Mutating a nanobody against ribosomal protein bS6c

The target is small ribosomal subunit protein bS6c from Cyanophora, or possibly one domain of it: MQVITLQKPSKKITYRTTYILKPSLTEEEITKEIEDYQKLLIDNGAEDIIIENTGKCRLAYLINKQNDGIYFQITYRGANTLVNILQRRMRLSINTLRYQTFKV

The starting binder is a nanobody of 120 residues: EVQLAESGGGLVEPGGSLRLSCAASGRTSNILNIGWGRQAPGKQRELVATIYSGGPTTYVDSVKGRFTISRDNAKNTVYLQMNSLKPEDTAVYYCNAQYLSSSYGIENSWGQGTQVTVSS

Modelled complex:
């Protein structure tokens, strides 16, 4: 019996995804959206999940005419496939207006 | 916004067990995760166990298999069952919650702490 084993070294890297939710969402709707992203990441093996608002960035952009949403960021550690999984979910969400991911 | 009250600390011999409780009040429907940190004398505070909205749990490696975090949503209470306690578990244990505030910021709340001492 031959088992096909693809031994790809799994490096865990820290990523930060910044995302913007619709400004019309209620507190309950925002909480549920964040909960869904947390659960998605954990279910797919993410570690060290940190959720933050980007309050300093929001303050710097209050004089910017493009403040059209509620800004959050989520930092997480795992395989690079996590980025694809999270961004696909955000792309399909009618409540998430923009997202961008960086390595940290 | 979110207030936390811990209880259940005490003195226990090595190998013993304790159960900590953390009662949450205020804007509890906006809690994103809740858990436990600890701070031993001369050391920095560390998170040891977290339960996320929706049910997932995480633990630091030093407590895996010995500590279990659980939640009773009807009581807005989170528990930490600590088994097989060791002297190095001696610390002040703090309940922590991260939640969405009424100003749409992500905020942390910490309780006042409960002492756990493991010694013969």
């Amino acid at each position: 019996m031959q088992v096909i084993t693809l031994q790809k070294p799994s490096k865990k890297i820290t990523y930060r995804t910044t995302y913007i939710l619709k400004p019309s969402l209620t507190e309950e709707e925002i909480t549920k959206e964040i909960e869904d992203y947390q659960k998605l990441l954990i279910d797919n093996g993410a570690e060290d999940i940190i959720i933050e608002n980007t309050g300093k960035c929001r303050l710097a952009y209050l004089i910017n005419k493009q403040n059209d949403g509620i800004y959050f960021q989520i930092t997480y550690r795992g395989a690079n496939t996590l980025v694809n999984i999270l961004q696909r979910r955000m792309r399909l969400s009618i409540n998430t207006l923009r997202y961008q991911t960086f390595k940290v | 916004e979110v207030q936390l009250a811990e209880s259940g600390g005490g003195l226990v011999e090595p190998g013993g067990s304790l159960r900590l409780s953390c009662a949450a009040s205020g804007r509890t429907s906006n809690i994103l995760n809740i858990g436990w940190g600890r701070q031993a004398p001369g050391k920095q505070r560390e998170l040891v166990a977290t339960i996320y909205s929706g049910g997932p749990t995480t633990y630091v490696d030093s407590v895996k298999g010995r500590f279990t975090i659980s939640r009773d949503n009807a009581k807005n209470t989170v528990y930490l069952q600590m088994n097989s306690l060791k002297p190095e578990d001696t610390a002040v244990y703090y309940c922590n919650a991260q939640y969405l505030s009424s100003s749409y910021g992500i905020e942390n709340s910490w309780g006042q702490g409960t002492q756990v001492t493991v010694s013969s």

The site consists of a helical stretch of the target, from Glu27 to Asp43, a nearby loop, and strands carrying Ile51, Glu52, Asn53, Ile70 and Phe72. The nanobody meets it with its three binding loops, CDR1, CDR2 and CDR3. Residues are numbered sequentially along each chain, not by an antibody scheme.

All structures and binding effects here are computed, and none has been measured. Each step mutates the reference, meaning the best design so far, and is compared with it.

Step 1. Changing binder isoleucine 34 to valine and isoleucine 106 to threonine appears, in the prediction, to impair binding. In the reference, the binder's Ile34 (CDR1) makes no steady contact, while Ile106 (CDR3) lies against target Ile51, Glu52, Asn53 and Phe72. The variant cannot be placed reliably, so its contacts are unknown. A shorter, polar threonine plausibly suits that partly hydrophobic surface less well. Neither mutation is kept.

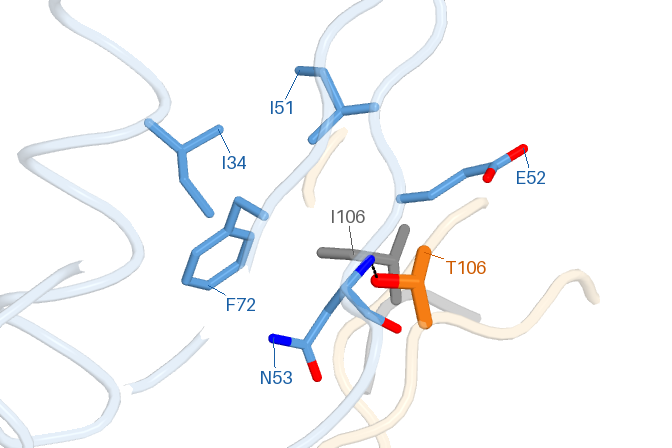
Isoleucine 106 to threonine near target Ile51, Glu52, Asn53 and Phe72, with the old side chain gray, the new one orange and target residues blue. The close-ups each come from a single predicted structure, whose polar contacts are dashed; the text counts only contacts that most of the models share.

Step 2. The variant with proline 56 to alanine, isoleucine 106 to threonine and asparagine 108 to aspartate is expected to bind more weakly than the reference. Pro56 (CDR2) rests on target Ile42, and Asn108 (CDR3) has no lasting partner. The pose is again uncertain. Both variants so far share Thr106, which makes it a suspect, though it has not been tested alone. The reference stays.

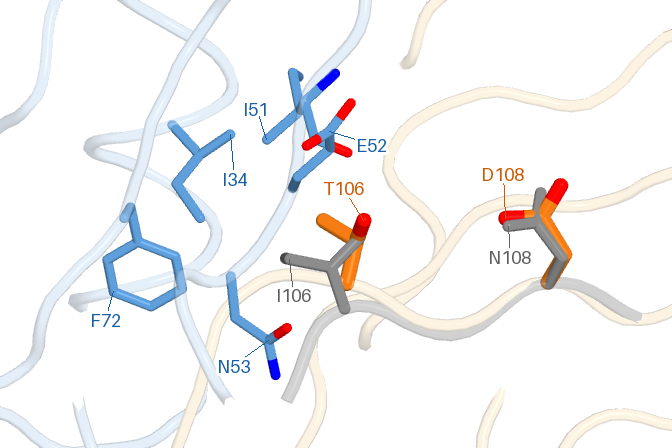
Isoleucine 106 to threonine and asparagine 108 to aspartate, laid onto the earlier design's pose, with target Ile51, Asn53 and Phe72.

Step 3. Note on serine 53 to glycine, serine 101 to arginine and tyrosine 104 to phenylalanine: predicted binding goes down. Ser53 (CDR2) hydrogen-bonds to target Glu35. In CDR3, Ser101 grazes target Glu27, and Tyr104 covers target Glu27, Ile30 and Ile70. Glycine has no hydroxyl to offer Glu35, but with three mutations and no dependable pose the cause stays open. All three are dropped.

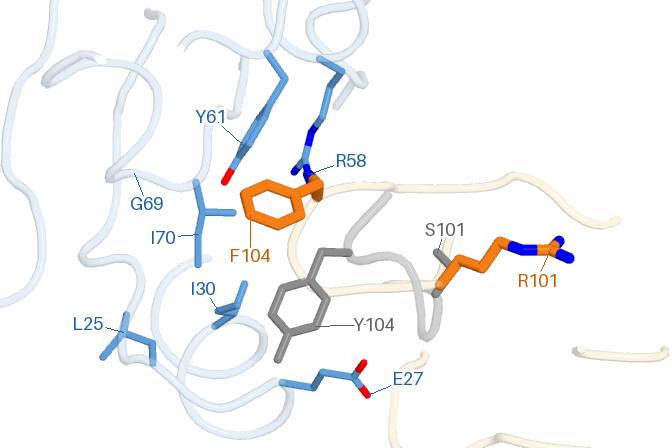
Tyrosine 104 to phenylalanine and serine 101 to arginine, with target Glu27, Ile30 and Ile70.

Step 4. Isoleucine 106 to valine, on its own, appears to impair predicted binding. No trustworthy pose emerges, so we reason from the isoleucine's contacts with target Ile51, Glu52, Asn53 and Phe72. Valine is also hydrophobic but one carbon shorter, which suggests that this surface needs reach. Threonine's similar size could account for steps 1 and 2. Ile106 stays.

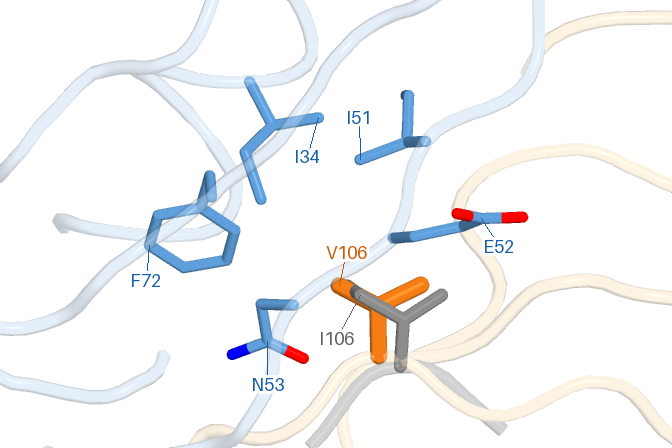
Isoleucine 106 to valine beside target Ile51, Glu52, Asn53 and Phe72.

Step 5. With arginine 27 to proline, isoleucine 31 to valine and serine 101 to isoleucine, the model expects weaker binding than the reference. The binder's Arg27 (CDR1) forms a salt bridge with target Glu27, while its Ile31 and Ser101 only brush target Glu35 and Glu27, respectively. Proline cannot make that charge pair, a likely cost, although the pose is too uncertain to confirm it. The variant is set aside.

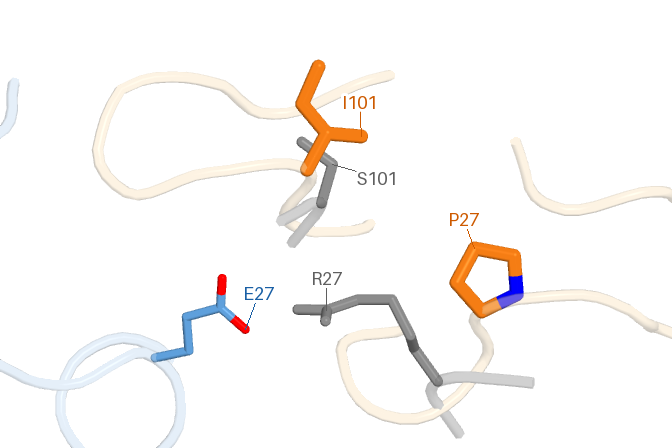
Arginine 27 to proline and serine 101 to isoleucine, with target Glu27.

Step 6. Note on serine 102 to arginine and tyrosine 104 to glycine: computed binding goes down. Ser102 (CDR3) hardly reaches target Glu27, whereas Tyr104 covers target Glu27, Ile30 and Ile70. The variant has no reliable placement. Glycine removes the whole side chain and loosens the loop, so it is the likelier cause. Neither mutation is retained.

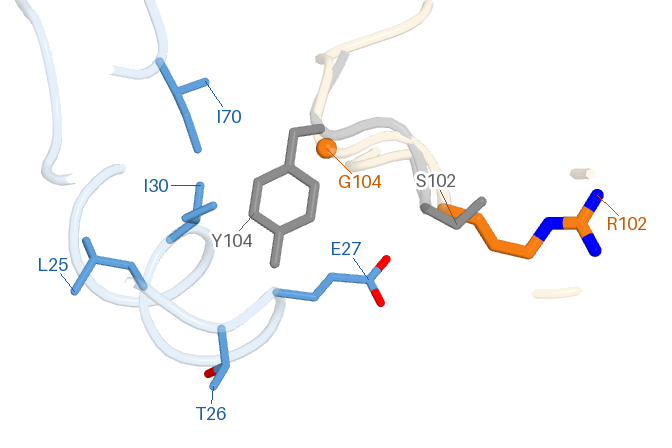
Tyrosine 104 to glycine and serine 102 to arginine near target Glu27, Ile30 and Ile70.

Step 7. Leucine 32 to phenylalanine with serine 102 to aspartate appears to have little effect on predicted binding. Like the leucine, Phe32 (CDR1) sits on target Thr31 and Ile34 and makes a backbone hydrogen bond to target Gln38. Asp102 remains at the fringe of target Glu27. The larger ring finds no new partner, and the reference is unchanged.

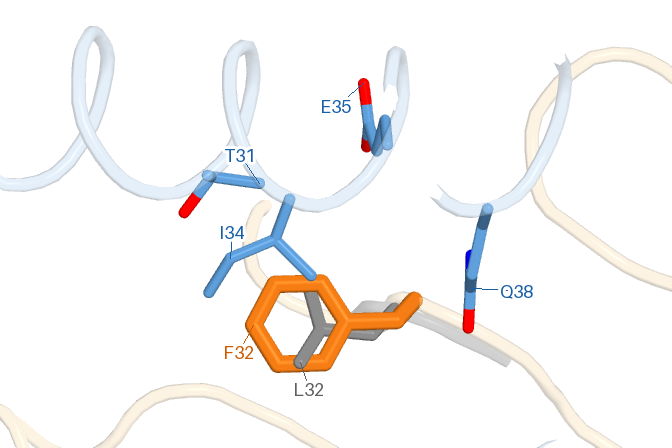
Leucine 32 to phenylalanine against target Thr31, Ile34 and Gln38.

Step 8. The variant with serine 53 to threonine and serine 102 to leucine is predicted to bind more weakly than the reference. Threonine retains the hydroxyl that Ser53 offers target Glu35, and Ser102 has little contact to lose. The old contacts therefore do not explain the result, and the new pose is too doubtful to help. Both serines stay.

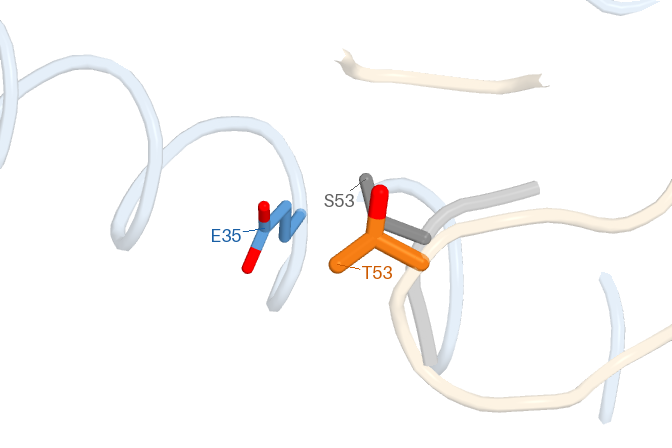
Serine 53 to threonine next to target Glu35.

Step 9. Note on tyrosine 104 to phenylalanine alone: predicted binding stays put. The ring still covers target Glu27, Ile30 and Ile70, and the backbone adds a hydrogen bond to target Asn53. The tyrosine hydroxyl seems dispensable, so the loss in step 3 probably involves Gly53 or Arg101. The reference keeps Tyr104.

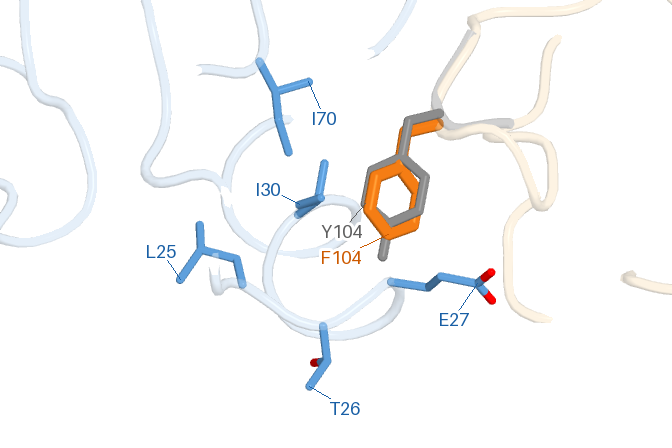
Tyrosine 104 to phenylalanine over target Glu27, Ile30 and Ile70.

Step 10. Changing threonine 28 to isoleucine, proline 56 to valine and glycine 105 to proline appears to impair modelled binding. The binder's Thr28 (CDR1) has no steady partner, Pro56 rests on target Ile42, and Gly105 (CDR3) skims target Asn53. Removing one proline and adding another may reshape two loops, but the model settles on no pose that could show this. None is carried forward.

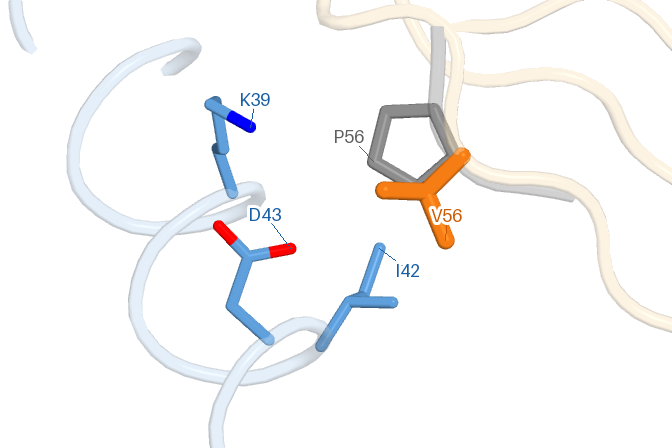
Proline 56 to valine, laid onto the earlier design's pose, with target Lys39, Ile42 and Asp43.

Step 11. The variant with serine 53 to arginine and tyrosine 104 to arginine is expected to bind far more strongly than the reference. Arg53 replaces serine's hydrogen bond to target Glu35 with a salt bridge and also lies along target Thr31. Arg104 gives up the contact with target Glu27, still covers target Ile30 and Ile70, and hydrogen-bonds to the backbone of target Pro23 and Leu25. Long, positive side chains plausibly suit both an acidic helix and a loop's backbone carbonyls. The two share the credit, and this variant becomes the reference.

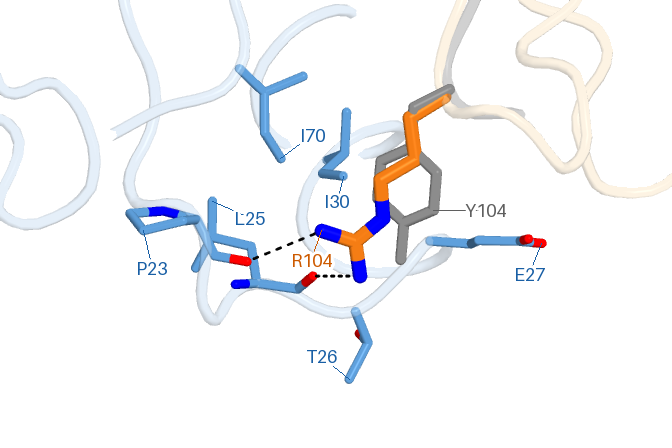
Tyrosine 104 to arginine among target Pro23, Leu25, Ile30 and Ile70.

Step 12. Note on glycine 54 to alanine: predicted binding goes up. Gly54 (CDR2) scarcely meets target Glu35, whereas the alanine's methyl group fits against both Glu35 and Lys39. Elsewhere, binder Leu32 and Asn33 lose their hydrogen bonds to target Gln38. Filling a small gap, and perhaps stiffening the loop, seems to outweigh that loss. Ala54 joins the reference.

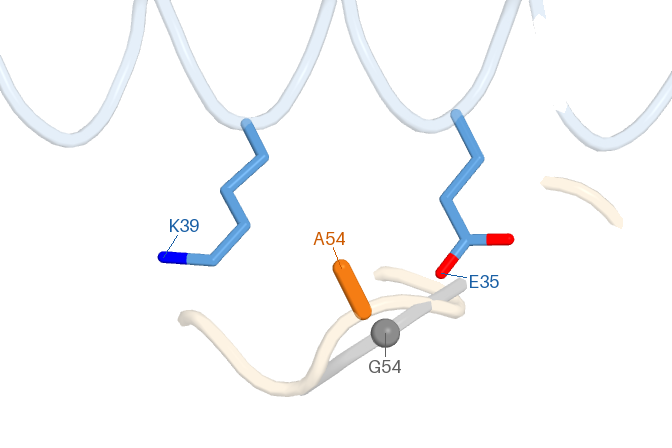
Glycine 54 to alanine against target Glu35 and Lys39.

Step 13. Serine 101 to glycine appears to have no real effect on computed binding. Both residues only graze target Glu27, so the serine side chain probably contributes little. The reference stays as it is.

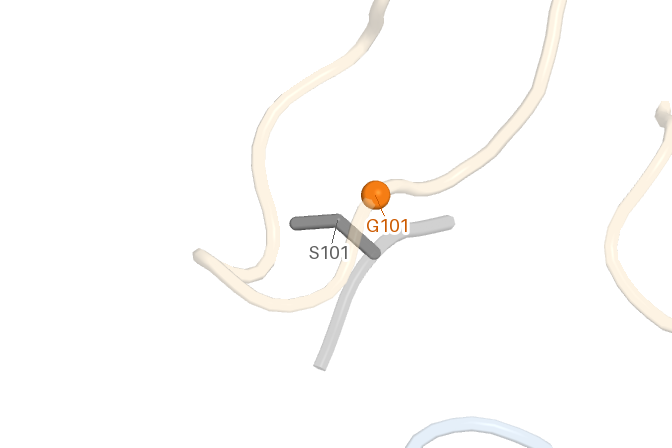
Serine 101 to glycine, with no target residue close enough to be drawn.

Step 14. With asparagine 30 to leucine, glycine 105 to histidine and isoleucine 106 to leucine, the model expects stronger binding than the reference. Leu30 (CDR1) trades a hydrogen bond to target Glu27 for packing against it. His105 leans on target Asn53, which glycine hardly reached. Leu106 keeps target Ile51, Glu52 and Phe72, and a backbone hydrogen bond to Asn53, but no longer packs against Asn53. Binder Leu100 loses target Phe72. Leucine matches isoleucine in size, consistent with step 4, though no single mutation can claim the gain. All three enter the reference.

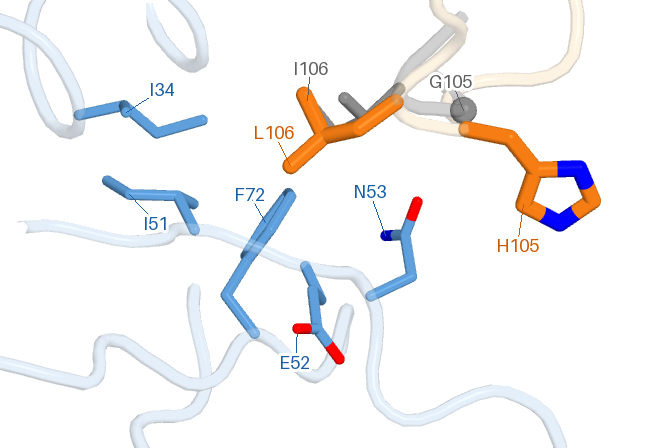
Isoleucine 106 to leucine and glycine 105 to histidine, with target Ile51, Glu52, Asn53 and Phe72.

Step 15. Note on asparagine 33 to serine: modelled binding stays put. Asn33 (CDR1) lost its hydrogen bond to target Gln38 in step 12 and now only brushes that residue. Serine makes no steady contact, so little is given up. The mutation is not adopted.

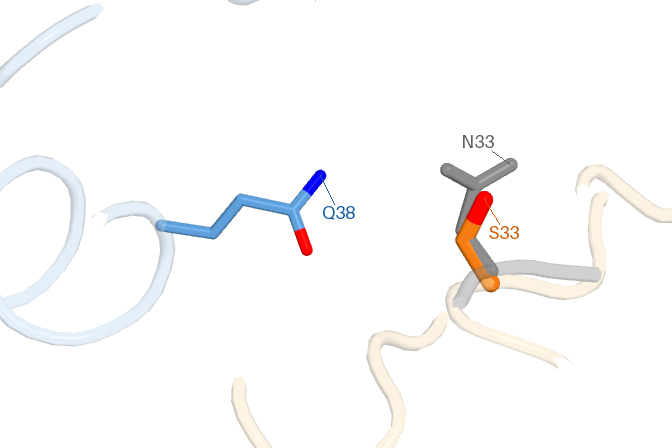
Asparagine 33 to serine near target Gln38.

Step 16. Leucine 32 to threonine with proline 56 to glutamine appears to improve predicted binding. The smaller Thr32 lets go of target Thr31 but holds target Ile34, which binder Leu106 now touches too. Gln56 keeps proline's contact with target Ile42, adds Lys39 and hydrogen-bonds to Asp43. A long side chain with a polar tip seems well matched to this mixed end of the helix, though its share of the gain is not isolated. Both mutations pass into the reference.

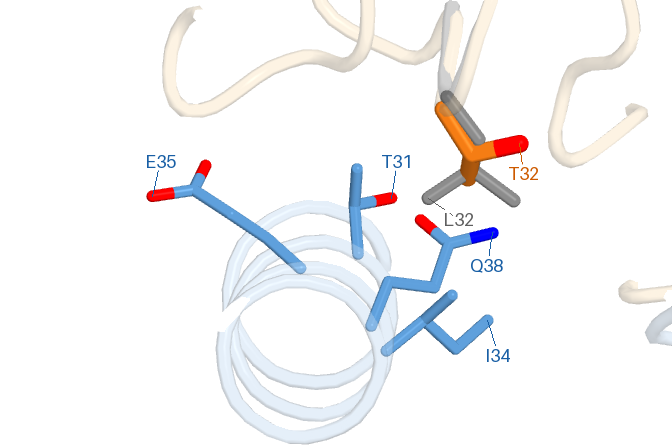
Leucine 32 to threonine, with target Thr31, Ile34 and Gln38.

Step 17. The variant with leucine 30 to threonine, glutamine 56 to valine and arginine 104 to glycine is predicted to bind more weakly than the reference. Binder Thr30 still meets target Glu27. Val56 keeps target Lys39 and Ile42 but cannot hydrogen-bond to Asp43. Gly104 loses the bonds to target Pro23 and Leu25, making instead a backbone bond to target Asn53. Binder Arg53 also loses a salt bridge it has by now formed with target Glu28, and His105 leaves target Asn53. New packing by binder Thr58 on target Ile42, and Leu106 on target Asn53, apparently cannot offset these losses. The reference stands.

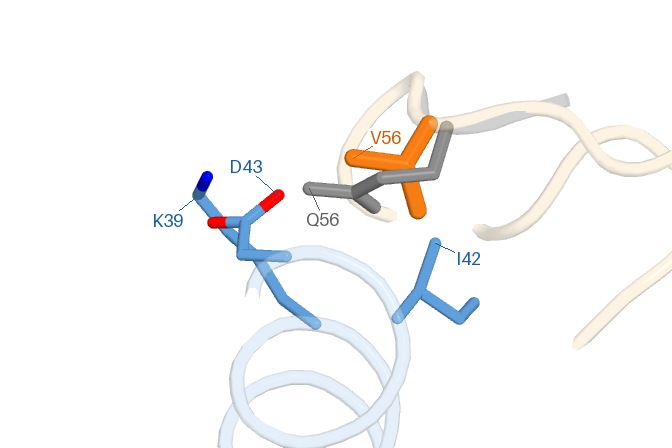
Glutamine 56 to valine beside target Lys39, Ile42 and Asp43.

The best design overall comes from step 16. It has a confidently modelled interface and is predicted to bind far more strongly than the start: EVQLAESGGGLVEPGGSLRLSCAASGRTSLITNIGWGRQAPGKQRELVATIYRAGQTTYVDSVKGRFTISRDNAKNTVYLQMNSLKPEDTAVYYCNAQYLSSSRHLENSWGQGTQVTVSS

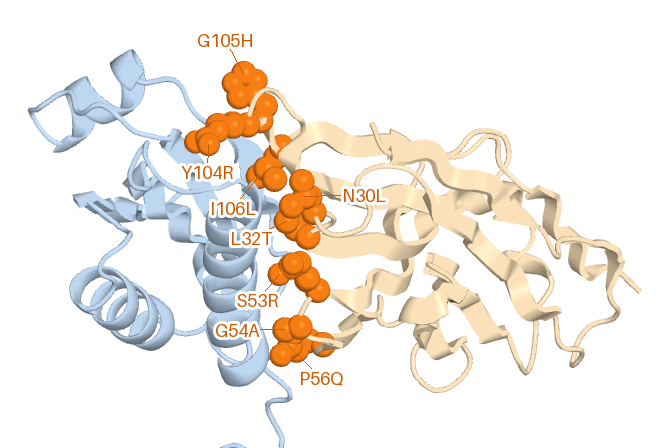
The whole final complex, with the target pale blue, the binder pale orange and side chains that differ from the start as orange spheres.

What does this target want? Along its acidic helix, the predictions favor positive charge: binder Arg27 pairs with target Glu27, and Arg53 with target Glu28 and Glu35. They also favor close packing there, with binder Ala54 against Glu35 and Lys39, Tyr52 on Gln38 and Ile42, and Leu30, Thr32 and Leu100 on the helix's earlier turns. Binder position 56 seems to suit a long polar residue that reaches target Asp43.

In CDR3, the predictions favor an arginine at 104 that reaches the target's loop backbone, and a leucine-sized hydrophobic residue at 106 over target Ile51 and Phe72. Binder His105 and Gln98 add contacts to the strand at target Asn53 and Ile51. Binder positions 33, 101 and 102 offer little contact.

The clearest thing to avoid is a shorter side chain at 106. Proline at 27, glycine or threonine at 53, alanine or valine at 56, and glycine at 104 also occur only in variants predicted to bind more weakly, but always alongside other mutations, so those warnings are less certain.